Interviewer: What surface of the target does the binder cover?

Designer: A patch of helices and adjoining loops, with both charged and hydrophobic side chains, on a Streptomyces helix-turn-helix domain-containing protein. The binder is a nanobody. All structures and binding outcomes here come from computation, not measurement.

Interviewer: Here are the sequences, numbered sequentially along each chain, without antibody numbering.

Target: MPLRTNGGAVRERRLLKGLTIAEFARHAEYSANHVSQIELGHENGGLGFLRAAAEILDCSIEDITEGVVPRRSPSEASTASASTDAA

Starting nanobody: QVQLQESGGGLVQAGGSLRLTCALSERTGILKQMGWFRQPPGKEREFVASLKLSDGTTHYTDSVKGRFTISRDNAENTLYLQMNSLKTEDTAVYYCAAGLRAPGNSPSSYGYWGQGTQVTVSS

The two are predicted to dock like this:
Amino acid sequence: MPLRTNGGAVRERRLLKGLTIAEFARHAEYSANHVSQIELGHENGGLGFLRAAAEILDCSIEDITEGVVPRRSPSEASTASASTDAA
Amino acid sequence: QVQLQESGGGLVQAGGSLRLTCALSERTGILKQMGWFRQPPGKEREFVASLKLSDGTTHYTDSVKGRFTISRDNAENTLYLQMNSLKTEDTAVYYCAAGLRAPGNSPSSYGYWGQGTQVTVSS
Repeated sequence: MPLRTNGGAVRERRLLKGLTIAEFARHAEYSANHVSQIELGHENGGLGFLRAAAEILDCSIEDITEGVVPRRSPSEASTASASTDAA
Repeated sequence: QVQLQESGGGLVQAGGSLRLTCALSERTGILKQMGWFRQPPGKEREFVASLKLSDGTTHYTDSVKGRFTISRDNAENTLYLQMNSLKTEDTAVYYCAAGLRAPGNSPSSYGYWGQGTQVTVSS
């Protein structure tokens, strides 16, 4: 199953860190427009984006990947939902 | 937004010392690394020193090793560059930089920059 970026999770975590799209994009080495489209769900971020975002946001790739089954509290990240690193 | 302001530059004789100071705004808790870069006249900006904030690991470019020391104060809102045994080759605009990732010594690894402070070393 291909990895798909959870744009909403990225946006939520970015806002909790107090980062603008411009700040975040600059450090992820993506354009601000590209990040905006990923957060809106209009584009998918590849594995490179997910790795950069996880580092900037202090989270796991699983926390910002779609296909996670969040049956539990937000404090629990499922390691099973990130089954492949291919983008 | 993270803001950086350098101070402490000036004119100094070769063999002398200067200490550069970089004042950081609030929000320093998101930073992963800080560093100093310099731009000599007519040259591209080059790496001088870096400090990894999680464990204090430092790196220096070879030409300044043993003469320059990067450090951060107890409050962690100020970054320093102590420059000893200065040479005319150290003449440059010095920039403080900070980043949200710790990927290396390239300027592209840093997303926050100060305005720069001129250091001129006369013989």

The first variant combines p.Gly99Arg and p.Leu100Val in the binder's CDR3. What happens?

Designer: Gly99 only grazes target His27, while Leu100 rests against target Leu19, His27 and Ile56 and hydrogen-bonds to His27 through its backbone. The variant scores far below the starting design, our reference, and has no reliable pose. Arginine may crowd the site, or valine may fall short of the hydrophobic patch.

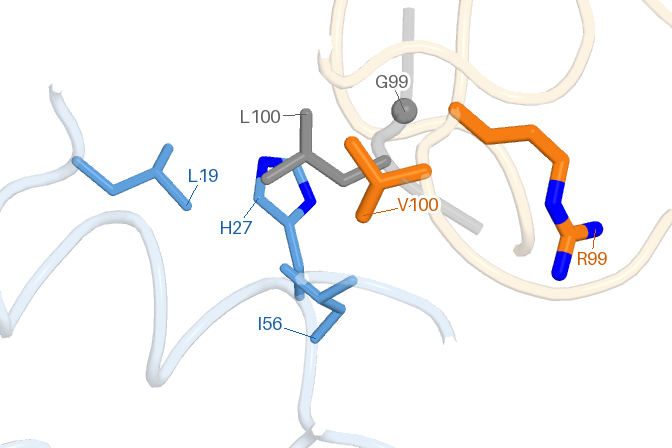
Edits p.Gly99Arg and p.Leu100Val near target Leu19, His27 and Ile56, with old side chains gray, new ones orange and target residues blue. Here and below, any dashes link polar atoms that lie close in one sampled model; only those that persist from model to model count as bonds in the text.

Interviewer: What about p.Lys32Pro in CDR1?

Designer: Lys32 forms a salt bridge with target Asp58. Predicted affinity is much lower, and no convincing complex emerges. Proline removes the charge and constrains the backbone, and either could matter.

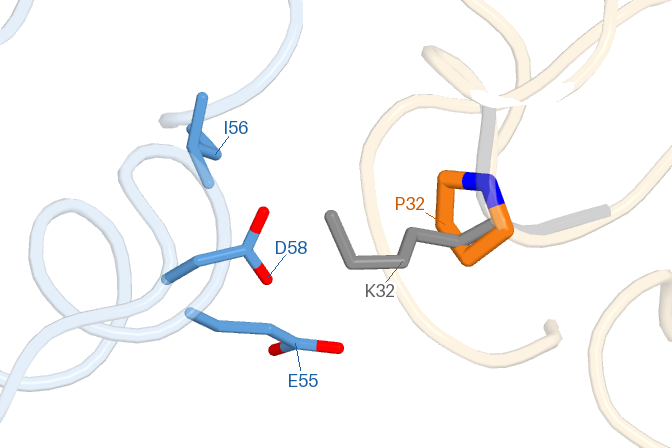
Edit p.Lys32Pro, overlaid on the reference pose, beside target Glu55, Ile56 and Asp58.

Interviewer: And p.Ile30Asn, in the same loop?

Designer: Ile30 brushes target Lys17 and Leu19. The variant scores about level with the reference, which stays. Asn30 lies against Lys17 and hydrogen-bonds to it, but binder Arg27 loses its bond to the target's Gly18 backbone, so the changes may cancel.

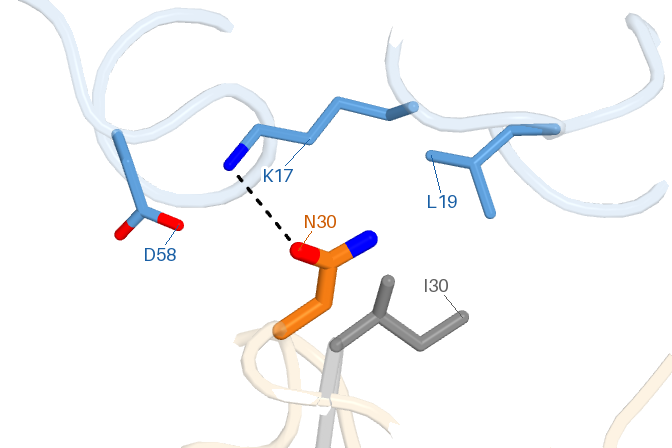
Edit p.Ile30Asn with target Lys17, Leu19 and Asp58.

Interviewer: How does p.Gly99Ser fare?

Designer: It replaces the glycine that grazes target His27. The edit is predicted to improve binding, and this variant becomes the reference. Ser99 still only grazes His27, and binder Arg27 loses its Gly18 bond, so contacts don't explain the gain. Serine may steady the loop.

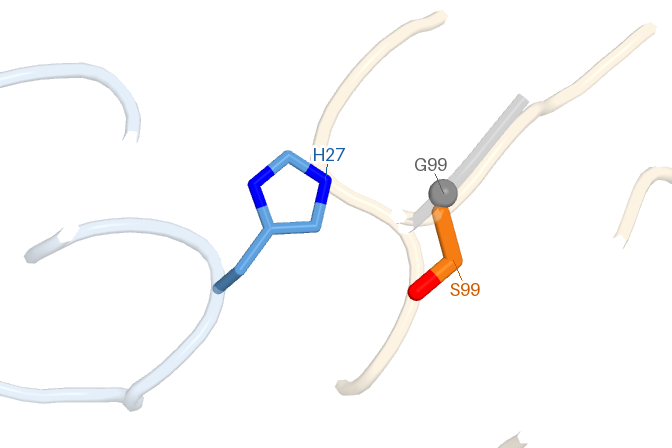
Edit p.Gly99Ser beside target His27.

Interviewer: Suppose p.Ser99Glu comes with p.Tyr112Glu.

Designer: Ser99 skims target His27, while Tyr112, also in CDR3, lies against target Glu23 and His27 and hydrogen-bonds to Glu23. The pair scores far below the reference, with no dependable pose. Lost aromatic packing and repulsion from Glu23 are plausible causes.

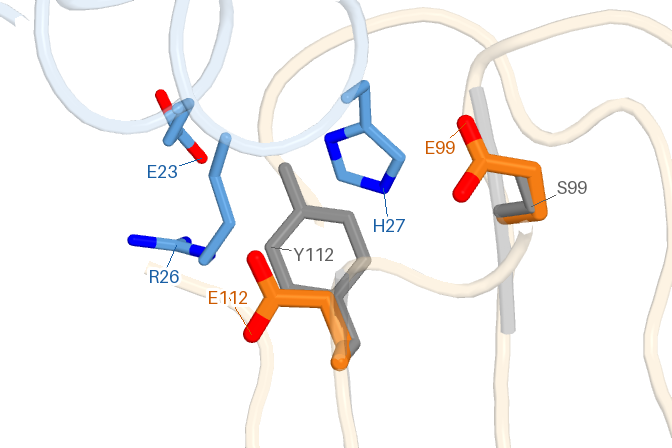
Edits p.Ser99Glu and p.Tyr112Glu, overlaid on the reference pose, near target Glu23, Arg26 and His27.

Interviewer: What about p.Ala102Ser with p.Tyr112Arg?

Designer: Ala102 in CDR3 bonds to target Glu55 through its backbone, and Tyr112 sits on Glu23 and His27. Predicted affinity is far lower, and the placement is uncertain. Arginine could in principle pair with Glu23, so the tyrosine's shape may matter more than charge, though the edits aren't separated.

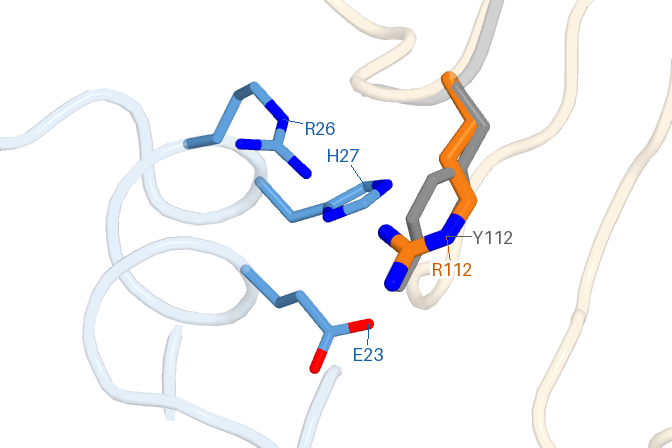
Edit p.Tyr112Arg, overlaid on the reference pose, with target Glu23, Arg26 and His27.

Interviewer: And p.Met34Leu, p.Ala102Ser and p.Ser106Arg together?

Designer: Met34 in CDR1 and Ser106 in CDR3 have no lasting target contact, and Ala102 has its backbone bond to Glu55. This variant scores above the reference and replaces it, carrying all three edits forward.

Leu34 stays out of contact, Ser102 keeps the backbone bond, and Arg106 forms a salt bridge with target Glu29. Binder Arg27 now bonds to the target's Lys17 backbone, and binder Arg101 settles against His27. The new charge pair is a plausible contributor, but no edit is isolated. Since serine is acceptable at 102 here, p.Tyr112Arg looks the likelier problem in the previous variant.

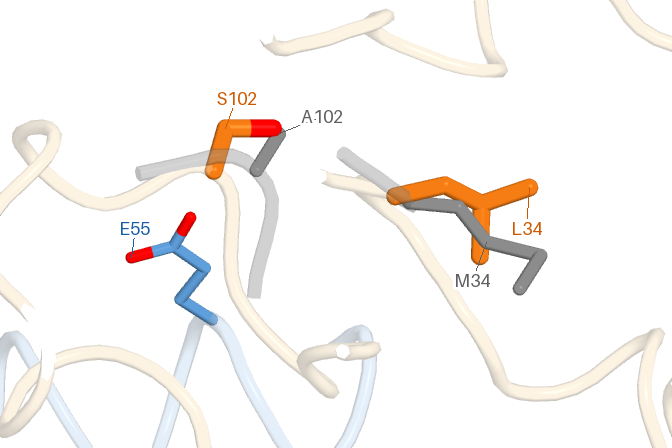
Edits p.Ala102Ser and p.Met34Leu, with target Glu55.

Interviewer: What comes of p.Ala98Arg plus p.Tyr112Glu?

Designer: Ala98 in CDR3 lightly touches target His27, and Tyr112 engages both it and Glu23. Together the edits are predicted to impair binding severely. Arg98 makes only slight contact, and Glu112 bonds to and rests on His27 but leaves Glu23. Binder Arg27 loses its Lys17 bond, and Arg101 its packing on His27. Glutamate probably suits a position beside Glu23 poorly, though the bulky arginine may contribute.

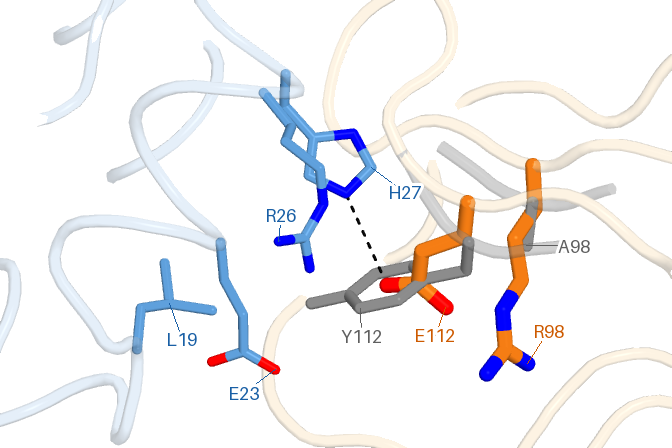
Edits p.Ala98Arg and p.Tyr112Glu near target Leu19, Glu23, Arg26 and His27.

Interviewer: Consider p.Ile30Tyr, p.Ala98Phe and p.Tyr110Arg.

Designer: Ile30 brushes target Leu19, while CDR3's Ala98 and Tyr110 skim His27. The combination scores far below the reference and yields no trustworthy pose. The old contacts are too slight to explain that, but the added rings might crowd the loops.

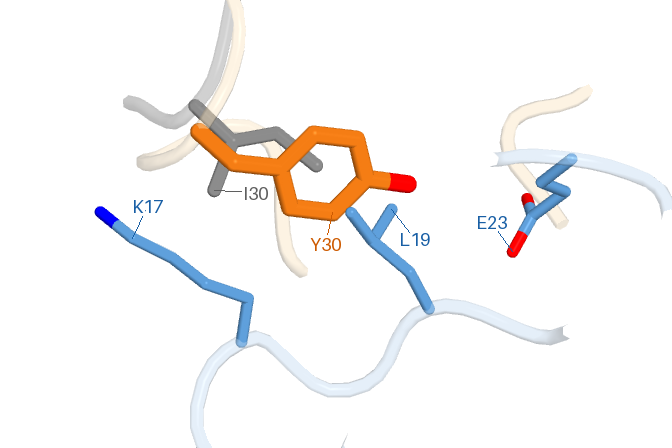
Edit p.Ile30Tyr with target Lys17, Leu19 and Glu23.

Interviewer: How about p.Arg27Gln, p.Arg101Val and p.Ser108Asp?

Designer: Arg27 in CDR1 bonds to the target's Lys17 backbone, and Ser108 in CDR3 to Glu29. Arg101, also in CDR3, lies along target His27, Ala52, Glu55 and Ile56, with a hydrogen bond to the His27 backbone and a salt bridge to Glu55.

Predicted affinity is much lower. Gln27 loses steady contact, Val101 keeps only packing on Glu55 and Ile56, and Asp108 merely grazes target Arg26. Each edit makes the binder more negative, which probably suits this acidic surface badly.

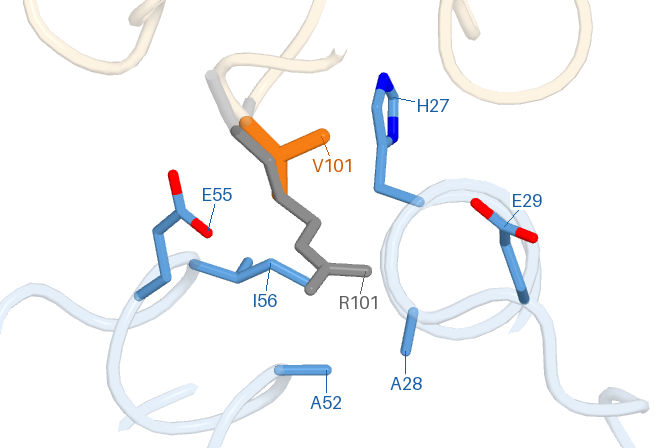
Edit p.Arg101Val among target His27, Ala28, Glu29, Ala52, Glu55 and Ile56.

Interviewer: And p.Arg101Met alone?

Designer: It replaces that same arginine, which spans target His27 to Glu55. The variant scores far below the reference. Methionine still rests on Ala52, Glu55 and Ile56, but loses the salt bridge and the His27 contacts. That suggests a long hydrophobic chain is not enough without arginine's charged, hydrogen-bonding tip.

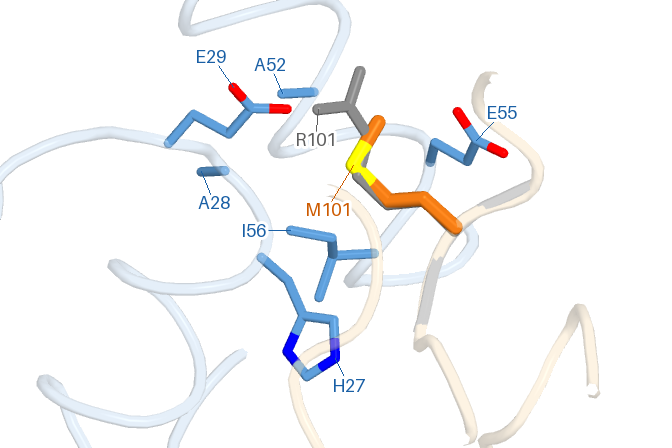
Edit p.Arg101Met among target His27, Ala28, Glu29, Ala52, Glu55 and Ile56.

Interviewer: What do p.Pro103Ser and p.Ser109Arg do in CDR3?

Designer: Pro103 has no stable target contact, and Ser109 brushes target His27 and Glu29. Predicted affinity is higher, so this becomes the reference. Ser103 bonds to target Glu55 through both backbone and side chain, and Arg109 lies against Glu29 in a salt bridge. Binder Ser102 adds a side-chain bond to Glu55, and Ser108 now rests on Glu29.

Replacing proline frees a backbone NH to donate a hydrogen bond, while arginine complements the acid. Both could help, and their shares are unknown.

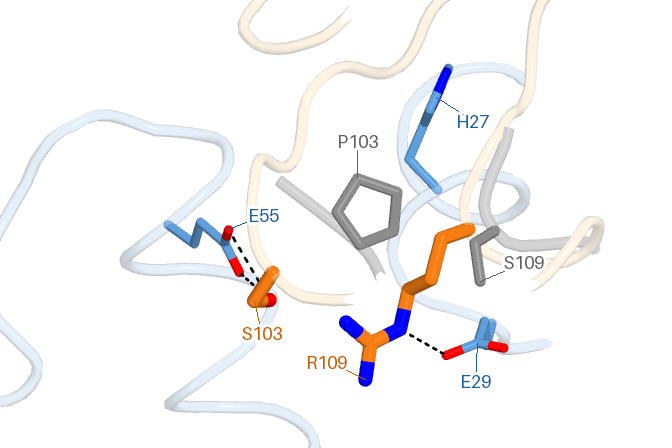
Edits p.Pro103Ser and p.Ser109Arg with target His27, Glu29 and Glu55.

Interviewer: What about p.Thr57Ile in CDR2?

Designer: Thr57 makes no persistent target contact. Predicted affinity is essentially unchanged, and the reference stands. Ile57 is also out of contact, which probably explains the indifference, although binder Ser102 loses its side-chain bond to Glu55.

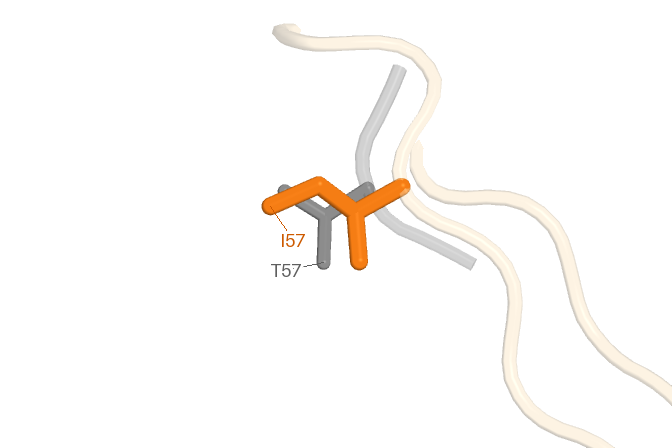
Edit p.Thr57Ile, with no target residue near enough to draw.

Interviewer: Take p.Leu100Tyr, p.Arg106Asp and p.Gly111Tyr, all in CDR3.

Designer: Leu100 covers target Leu19, His27 and Ile56, Arg106 pairs with Glu29, and Gly111's backbone bonds to target Arg26 and His27. These edits are predicted to impair binding greatly.

Tyr100 keeps Leu19 and His27 but loses Ile56, Asp106 disengages, and Tyr111 trades the backbone bonds for packing on the same residues. Binder Arg101 also loses a salt bridge to Glu29, and Ser103 its bonds to Glu55. The rings may displace the loop, and Glu29 may repel the aspartate.

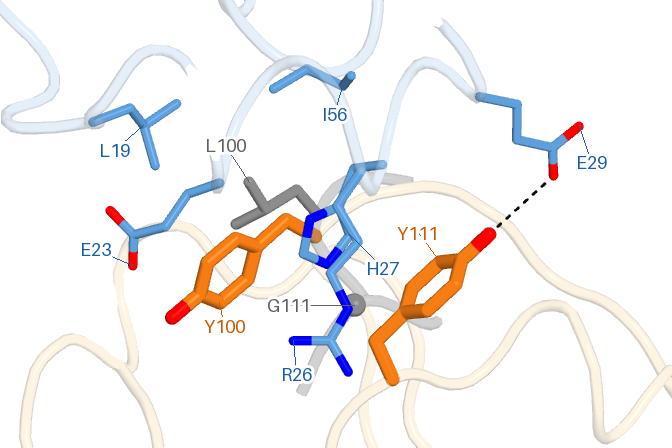
Edits p.Leu100Tyr and p.Gly111Tyr near target Leu19, Glu23, Arg26, His27, Glu29 and Ile56.

Interviewer: And p.Arg27Lys with p.Leu100Gly?

Designer: In this reference, Arg27 bonds to the target's Gly18 backbone and forms a salt bridge with Glu23, while Leu100 covers its hydrophobic patch. The variant scores far below it. Lys27 has no steady contact despite keeping the charge. Gly100 retains the backbone bond to His27 but none of the packing, and binder Ile30 now leans on Leu19. The uncovered patch is a likely cost, though losing arginine may also count.

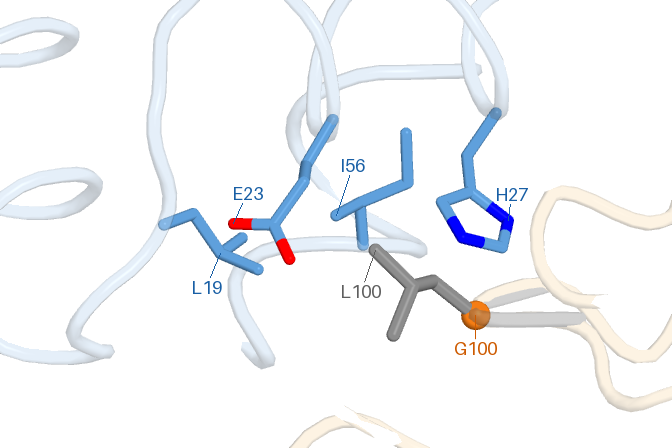
Edit p.Leu100Gly with target Leu19, Glu23, His27 and Ile56.

Interviewer: What follows from p.Ser99Asn and p.Ser108Asp?

Designer: Ser99 grazes target His27, and Ser108 rests on Glu29 and hydrogen-bonds to it. Predicted affinity is far lower. Asn99 still only skims His27, while Asp108 loses steady contact. The binder also loses Leu100's backbone bond to His27, Arg101's packing there and Ser102's side-chain bond to Glu55. Repulsion from Glu29 fits both variants carrying Asp108, but asparagine may also disturb the loop.

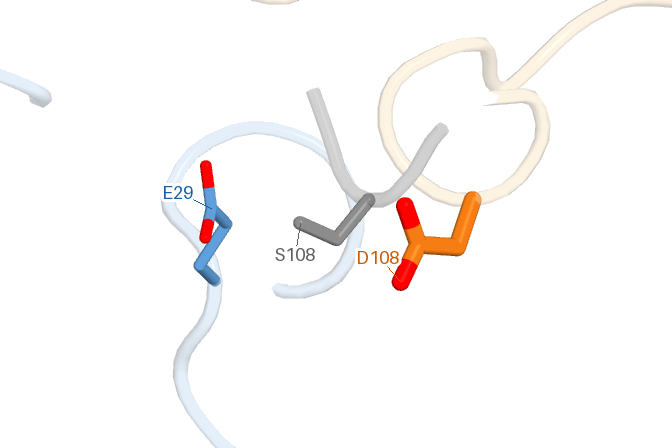
Edit p.Ser108Asp beside target Glu29.

Interviewer: Which design comes out best overall?

Designer: The one carrying p.Met34Leu, p.Gly99Ser, p.Ala102Ser, p.Pro103Ser, p.Ser106Arg and p.Ser109Arg. It scores far above the start, with a confidently predicted interface.

Final nanobody: QVQLQESGGGLVQAGGSLRLTCALSERTGILKQLGWFRQPPGKEREFVASLKLSDGTTHYTDSVKGRFTISRDNAENTLYLQMNSLKTEDTAVYYCAASLRSSGNRPSRYGYWGQGTQVTVSS

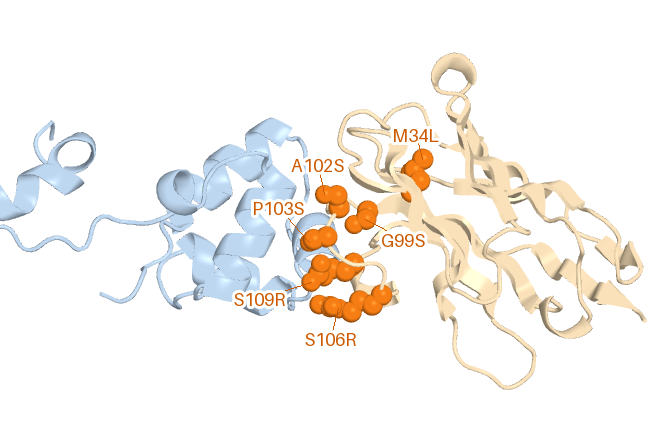
The final complex, with the target pale blue, the binder pale orange and side chains that differ from the start as orange spheres.

Interviewer: So what does this target want from a binder?

Designer: The predictions favor a CDR3 that fits closely around target His27 and answers the nearby acids. That means leucine at binder position 100 for Leu19 and Ile56, arginine at 101 for packing and charge pairing, glycine at 111 for close backbone bonds, and tyrosine at 112 against Glu23 and His27. Serines at 102 and 103 offer hydrogen bonds to Glu55, while Arg106, Ser108 and Arg109 meet Glu29. Serine also suits position 99. In CDR1, Arg27 and Lys32 pair with target Glu23 and Asp58.

They disfavor proline at 32 and an uncharged replacement at 101. Less certainly, because those edits come in combinations, they argue against acids at 106, 108 and 112, bulky side chains at 98, 99 and 111, and replacing Leu100 or Tyr112. Positive charge appears useful where it reaches an acid without displacing the packing around His27.